Target, a bacterial oxidative damage protection protein: MATLKCSRCGQEREAVTNVAFYTGDVKDKLMANACQVCWDEWIKMQIMIINEYRLNLMDPKTDEFLNKQVLAFFNLDGGAKQASVDYVPPEGAE

Starting design, an 88-residue minibinder: SPSILEKLKKLKEIVKRMGFSDDALREAMKELGIEDMPNEVMQELKEIVAYAQAISDEDLEKLLKEKFKAPPEDIPEAIEVVKEIIKQ

Structure prediction before any mutation:
């Protein structure tokens, strides 16, 4: 079993062995960077997200949303800068 | 190699004896003769069961078809089998 330094927990742990829900570049990033322990936590979170937002798994926008969320969960989203500037008030004066 | 339906059926048989666990997953893979990539198959089955607990049967159908590449003719039975695994 291969190990890696997990991009979320920072520990050298056994790598996730399959991420069948995800495809393409997202799958490649997850397989290279996610440990099994953090992947199990992601699956629990993904289930909660699906239920709380009532996501339609038949909708391609659900795939886009979940791709964004899983990459953020594992710190693989290129440091999305909007998270550090969450709110910018409108420049509406005048 | 065995279909997702064949894998789920074997898992159901074993879960009846031992409950749903990593040991049950390994036993199912061993009895199916999946020797070269058993951990990948175990993760696949584990996730299907986890999703089935949280999503509708209709969404589970889409998941099996699109993400796990199940033949359409197998899907109704695969859903029934997964629900039996959860019921155990």
């Amino acid at each position: 079993m291969a190990t890696l330094k997990c991009s979320r927990c920072g520990q050298e742990r056994e790598a996730v062995t399959n991420v069948a829900f995800y495809t393409g570049d997202v799958k490649d990033k997850l397989m290279a960077n996610a440990c099994q322990v953090c992947w199990d936590e992601w699956i629990k979170m993904q289930i909660m997200i699906i239920n709380e937002y009532r996501l339609n798994l038949m909708d391609p926008k659900t795939d886009e949303f979940l791709n964004k969320q899983v990459l953020a969960f594992f710190n693989l989203d290129g440091g999305a800068k909007q998270a550090s500037v969450d709110y910018v008030p409108p420049e509406g004066a005048e | 190699s065995p279909s997702i339906l064949e894998k789920l059926k074997k898992l159901k048989e074993i879960v009846k004896r031992m409950g749903f666990s990593d040991d049950a997953l390994r036993e199912a893979m061993k009895e199916l003769g999946i020797e070269d990539m058993p951990n990948e198959v175990m993760q696949e089955l584990k996730e299907i069961v986890a999703y089935a607990q949280a999503i509708s049967d209709e969404d589970l159908e889409k998941l099996l078809k699109e993400k796990f590449k199940a033949p359409p003719e197998d899907i109704p039975e695969a859903i029934e089998v997964v629900k039996e695994i959860i019921k155990q």

The site combines a helical face of the target, from Gln36 to Ile47, with loops around Thr17 to Phe21 and Leu57 to Met58. Binder helix 3 runs from Thr17 along that face, while helix 4 meets the nonpolar loop residues Ala20, Phe21, Leu57 and Met58. Every structure and binding effect described here is predicted by computation, not measured. Each variant is made from the best design so far, the incumbent, and compared with it.

Q43L/Y51F scores far below the starting design. Binder Gln43 originally hydrogen-bonds to target Gln36, while binder Tyr51 hydrogen-bonds to target Gln46 and rests against Phe21 and Ile47. Neither new side chain can form such a bond, which may explain the loss, but the variant has no reliable placement on the target to inspect.

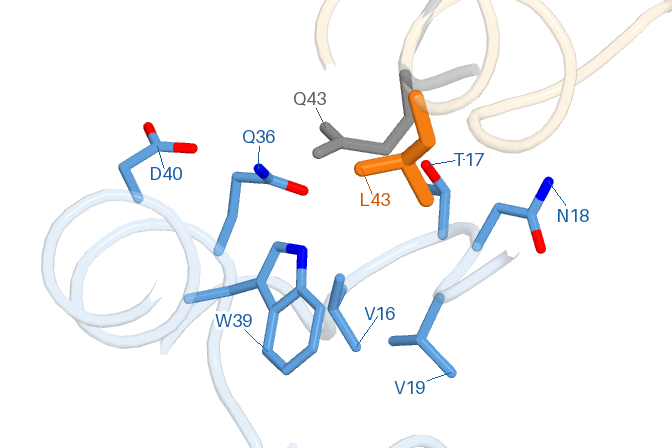
Q43L is overlaid on the earlier pose near target Asn18, Gln36 and Trp39, with the old side chain gray, the new one orange and target residues blue. Each close-up shows one of several predicted models, with close polar atoms joined by dashes; the description keeps to bonds found in a majority of the models.

E40A/D59L/K62I also lands far below the start. Binder Glu40 lies against target Thr17 and Asn18, Asp59 against Leu57, and Lys62 against Met58. Nonpolar replacements look compatible with the latter two partners, yet no dependable complex emerges. Removing three charges from a probably exposed edge may cost more than it gains.

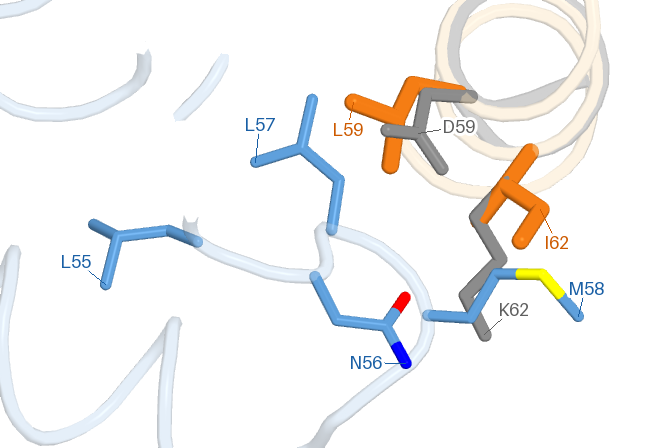
D59L and K62I are overlaid on the earlier pose beside target Asn56, Leu57 and Met58.

With E40W/E58K, the design scores far below the incumbent. A bulky ring replaces the glutamate beside target Thr17 and Asn18, and binder position 58 reverses its charge next to target Met58. Crowding or altered electrostatics could be responsible, but the modelled arrangement is too uncertain to tell.

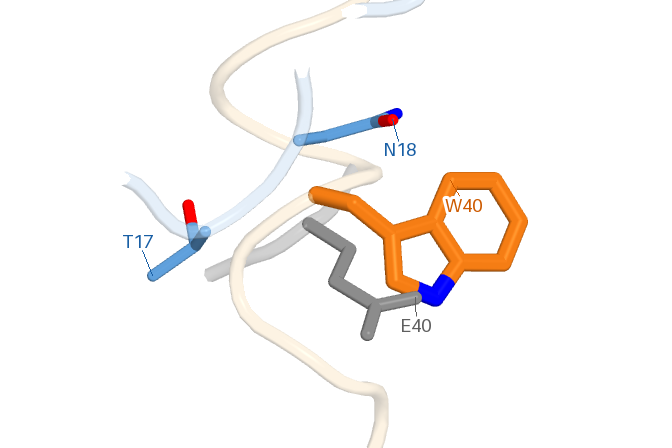
E40W is shown on the earlier pose with target Thr17 and Asn18.

E66F/E73K scores above the starting design and becomes the incumbent. Binder Glu66 has no consistent target partner, whereas Phe66 lies against target Met58, a natural pairing of an aromatic ring with a flexible, sulfur-bearing chain. Position 73 makes no lasting contact in either form. Elsewhere, binder Asn39 reaches target Met1 and binder Glu40 gains a backbone hydrogen bond to target Asn18, while binder Lys67 loses its bond to the backbone of target Phe21. The ring is the likelier contributor, though it is not tested alone.

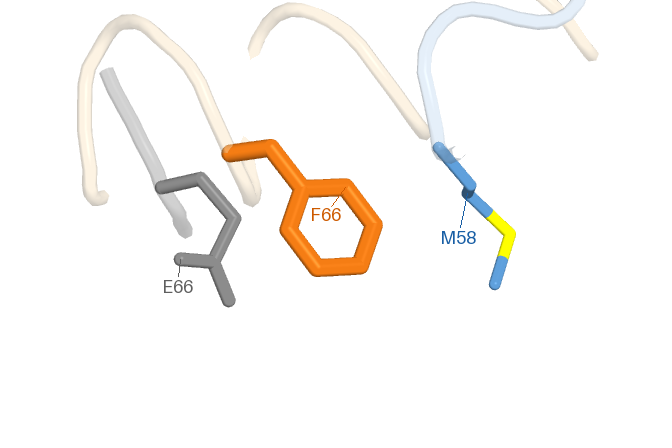
E66F is shown beside target Met58.

A50R/I75V scores far below the new incumbent. Binder Ala50 only grazes target Ile47, and Ile75 has no regular contact with the target. A long, charged arginine may fit poorly beside that nonpolar surface, although no trustworthy pose is available to confirm it.

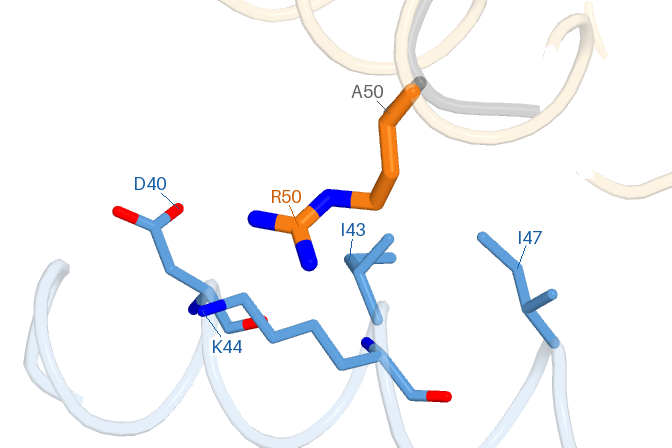
A50R is laid onto the earlier pose among target Asp40, Ile43, Lys44 and Ile47.

E47I/D59L comes in far below the incumbent. Binder Glu47 hydrogen-bonds to target Trp39 and leans on Ile43, while binder Asp59 now just brushes target Ile50, Leu55 and Leu57. The variant cannot be placed with confidence. Isoleucine cannot accept a hydrogen bond from the tryptophan's ring NH, a plausible cost, but D59L may share the blame.

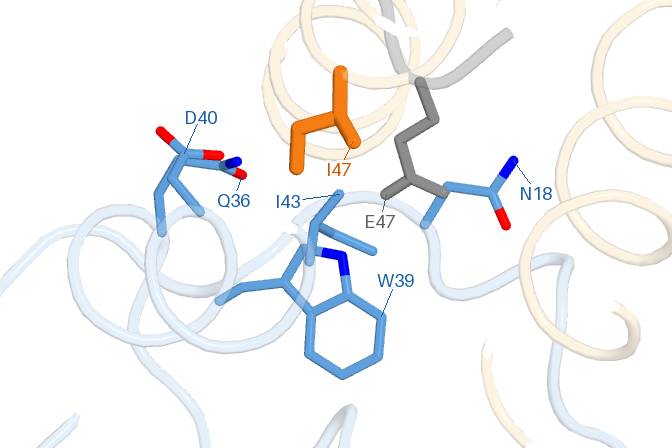
E47I is overlaid on the earlier pose near target Trp39, Asp40 and Ile43.

For Q43N/E47L, the score is far below the incumbent's. Binder Gln43 touches target Asn18 and bonds to Gln36, and asparagine, one carbon shorter, may not span that distance. Leucine at binder position 47 again removes the acceptor for target Trp39. The resulting complex is uncertain, so both explanations remain inferences.

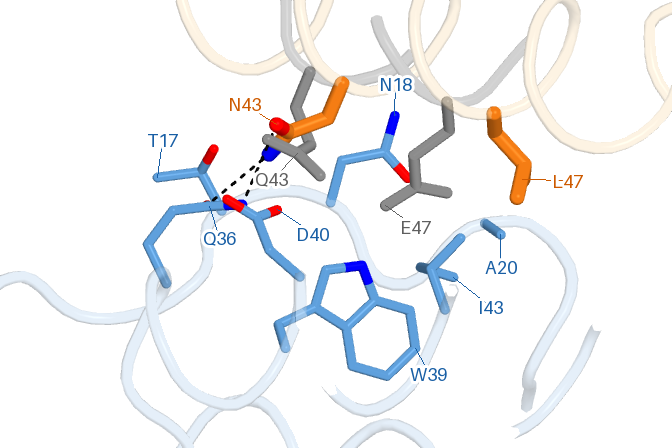
Q43N and E47L appear with target Asn18, Gln36, Trp39 and Ile43.

E40R/Q43R/D59Y scores far below the incumbent. Two arginines replace the binder residues that bond to target Asn18 and Gln36, and a tyrosine replaces the small aspartate near target Leu57. No convincing pose results. The added bulk and positive charge may disrupt the polar fit at the start of helix 3.

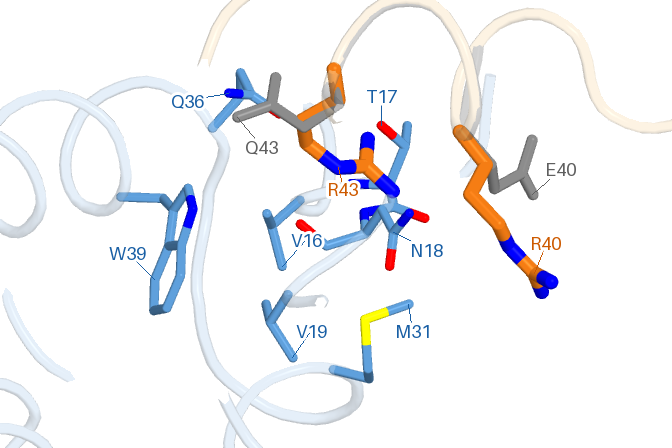
Q43R and E40R are laid onto the earlier pose near target Thr17, Asn18 and Gln36.

N39S/I55L/V81A scores above the incumbent, and all three changes carry forward. Binder Ser39 keeps the backbone hydrogen bond and packing with target Thr17, though not asparagine's contact with Met1. In the binder's loop, Ile55 only skims target Ile47 and Asn51, whereas Leu55 settles against Ile50. Branching farther from the backbone may help leucine reach this nonpolar patch. Binder position 81 has no persistent target contact before or after, and the three contributions cannot be separated.

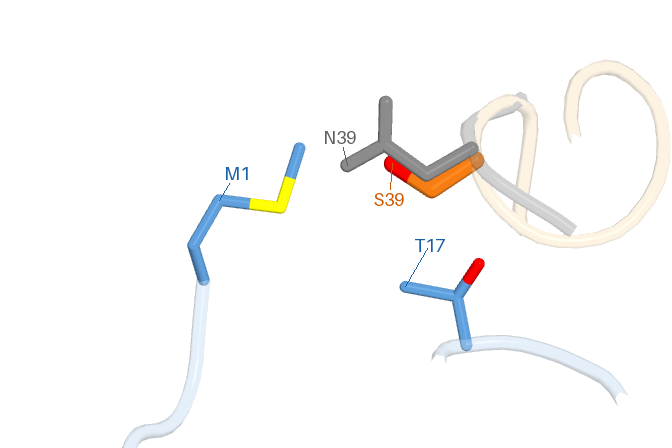
N39S is shown with target Met1 and Thr17.

E44M/A50R falls far below this incumbent. Both original contacts are faint, binder Glu44 with target Asn18 and binder Ala50 with target Ile43 and Ile47. As with the earlier Arg50 variant, the binder has no well-defined position on the target. The repetition suggests that position 50 needs to stay small, although a second change accompanies it each time.

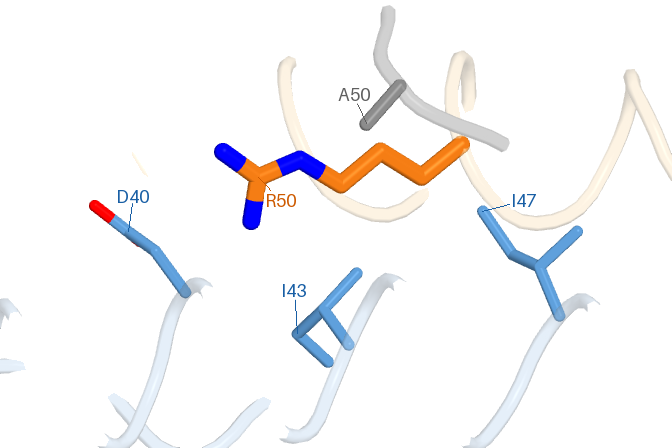
A50R appears beside target Asp40, Ile43 and Ile47.

S39N/E47D scores far above the incumbent and replaces it. The restored binder Asn39 regains target Met1 while holding Thr17. Binder Asp47 keeps glutamate's hydrogen bond to target Trp39 and its packing with Ile43, despite sitting near the like charge of target Asp40. Binder Gln43 also gains packing against target Val16, and binder Tyr51 against target Gln46. A shorter acid may let helix 3 sit more snugly while preserving the acceptor, but the gain belongs to the pair of changes.

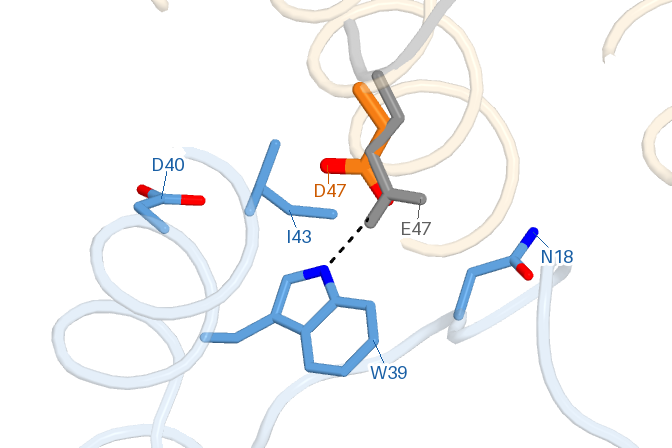
E47D is shown among target Asn18, Trp39, Asp40 and Ile43.

E44M/Y51M/V82I scores far below the updated incumbent. Binder Met51 retains target Ile43 and Ile47 and picks up Phe21, but gives up tyrosine's packing and hydrogen bond with Gln46. Binder Met44 merely brushes target Asn18 and Ala20, and position 82 has no stable contact. Binder Lys62 gains a hydrogen bond to target Asn56, but Leu55 loses its packing with target Ile50, as do Asp59 and Leu63 with target Leu57. The disturbance thus appears to spread into helix 4.

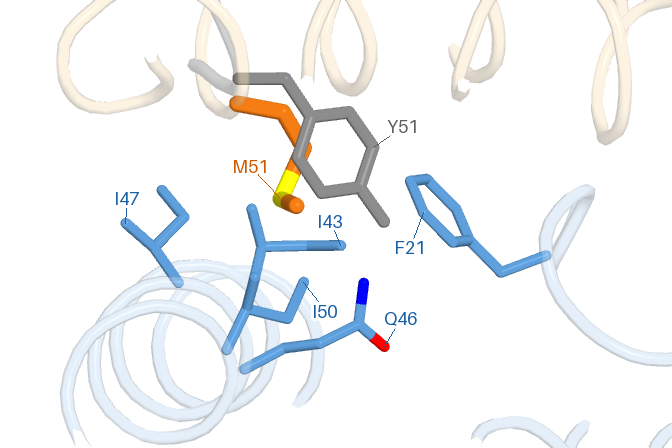
Y51M is shown with target Phe21, Ile43, Gln46, Ile47 and Ile50.

E40D/D47S/A54V ends up far below the incumbent. All three binder positions make hydrogen bonds: Asp47 to target Trp39, and Glu40 and Ala54, through backbone bonds, to target Asn18 and Asn51. Serine removes the charge clash with target Asp40 but may be too short for Trp39, and branched valine may crowd the helix end. The pose is too doubtful to distinguish these possibilities.

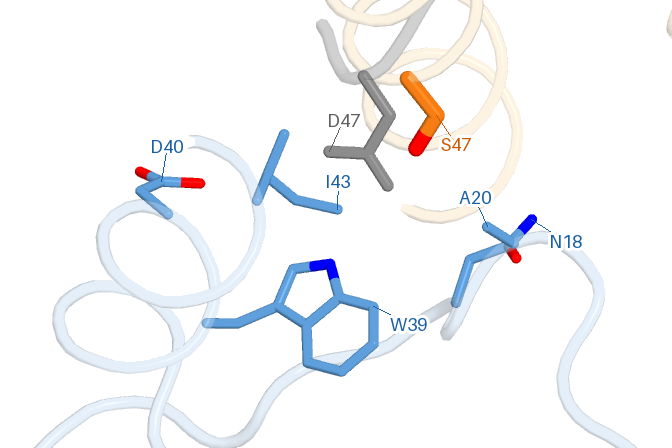
D47S appears near target Trp39, Asp40 and Ile43.

E44M/Y51M scores far below the incumbent too, so this pair does not need V82I to lose ground. Binder Met44 again makes only glancing contact, and Met51 lies against target Phe21 and Ile47 without engaging Gln46. The bond from binder Lys62 to target Asn56 recurs, while binder Asp59 and Lys62 lose their packing with target Leu57. Losing the tyrosine seems the likelier cause, though E44M is not excluded.

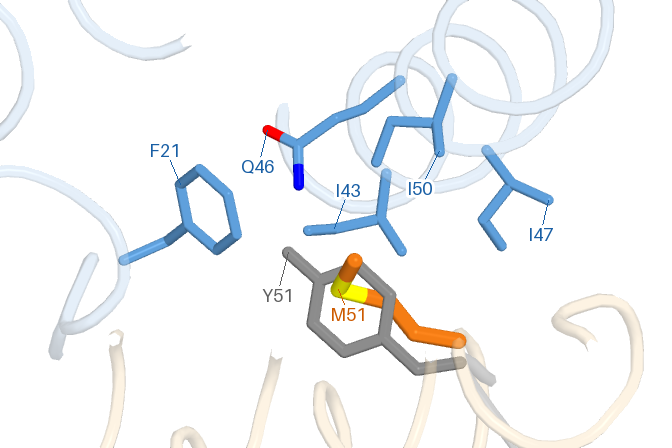
Y51M is drawn among target Phe21, Gln46 and Ile47.

E40M/Y51D/F68T yields a score far below the incumbent's. It replaces binder Glu40 at target Thr17 and Asn18, binder Tyr51 at target Ile43, Gln46 and Ile47, and binder Phe68 at target Ala20. No reliable complex is predicted. Removing two rings and putting a charge beside the isoleucines probably undermines the nonpolar part of the interface.

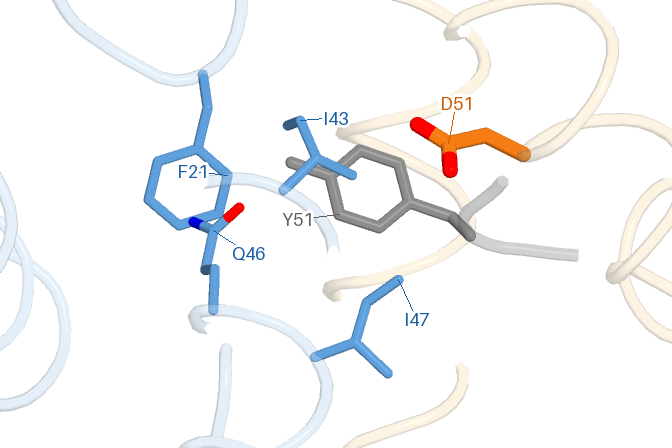
Y51D is overlaid on the earlier pose with target Phe21, Ile43, Gln46 and Ile47.

Y51F/K62Q/F66T scores below the incumbent. Binder Phe51 preserves packing with target Ile43, Gln46 and Ile47 but lacks the hydroxyl that bonds to Gln46. Binder Gln62 keeps target Met58 and loses Leu57, while Thr66 still meets Met58 with a smaller side chain. The milder drop than in the Met51 variants is consistent with the ring doing useful work, though the accompanying changes differ.

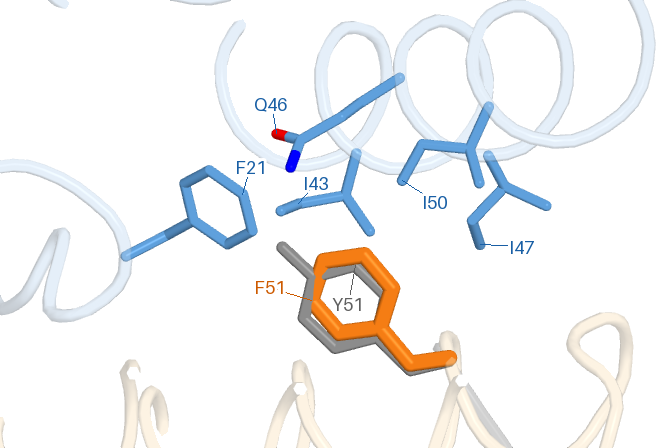
Y51F is shown beside target Ile43, Gln46 and Ile47.

The best design overall is the incumbent produced by S39N/E47D. It scores far above the start and has a confidently predicted interface. Its net changes are E47D/I55L/E66F/E73K/V81A, with position 39 back to asparagine.

Final design: SPSILEKLKKLKEIVKRMGFSDDALREAMKELGIEDMPNEVMQELKDIVAYAQALSDEDLEKLLKFKFKAPPKDIPEAIEAVKEIIKQ

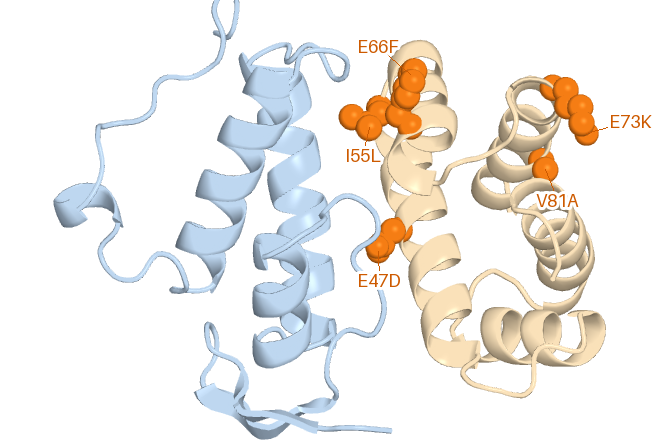
The whole final complex shows the target in pale blue and the binder in pale orange, with side chains that differ from the start as orange spheres.

For this target, the predictions favor polar residues along the early part of binder helix 3. Asn39 and Glu40 make backbone hydrogen bonds with target Thr17 and Asn18, Gln43 reaches target Gln36, and Lys46 forms a salt bridge with target Asp40. Binder position 47 does best with an acid that accepts a bond from target Trp39, aspartate in the best design. Farther along, the favored pattern is a small Ala50, an Ala54 with a backbone bond to target Asn51, and a Tyr51 that both covers target Ile43 and Ile47 and bonds to Gln46.

Beyond that helix, the predictions favor mostly nonpolar packing: binder Leu55 on target Ile47 and Ile50, Leu63 on target Phe21 and Leu57, Phe66 on target Met58, and Phe68 on target Ala20. Charged residues contribute too, with binder Asp59 and Lys62 lying against target Leu57 and binder Lys67 pairing with target Asp63.

The predictions disfavor variants that trade the binder's hydrogen-bonding side chains at 43, 47 or 51 for nonpolar ones, put arginine at 50, or replace Glu40 or Asp59. Because every variant combines changes, these preferences are firmer as a pattern than for any single residue: keep the hydrogen bonds of helix 3, and add nonpolar contact where a side chain near a hydrophobic patch can reach it without disturbing them.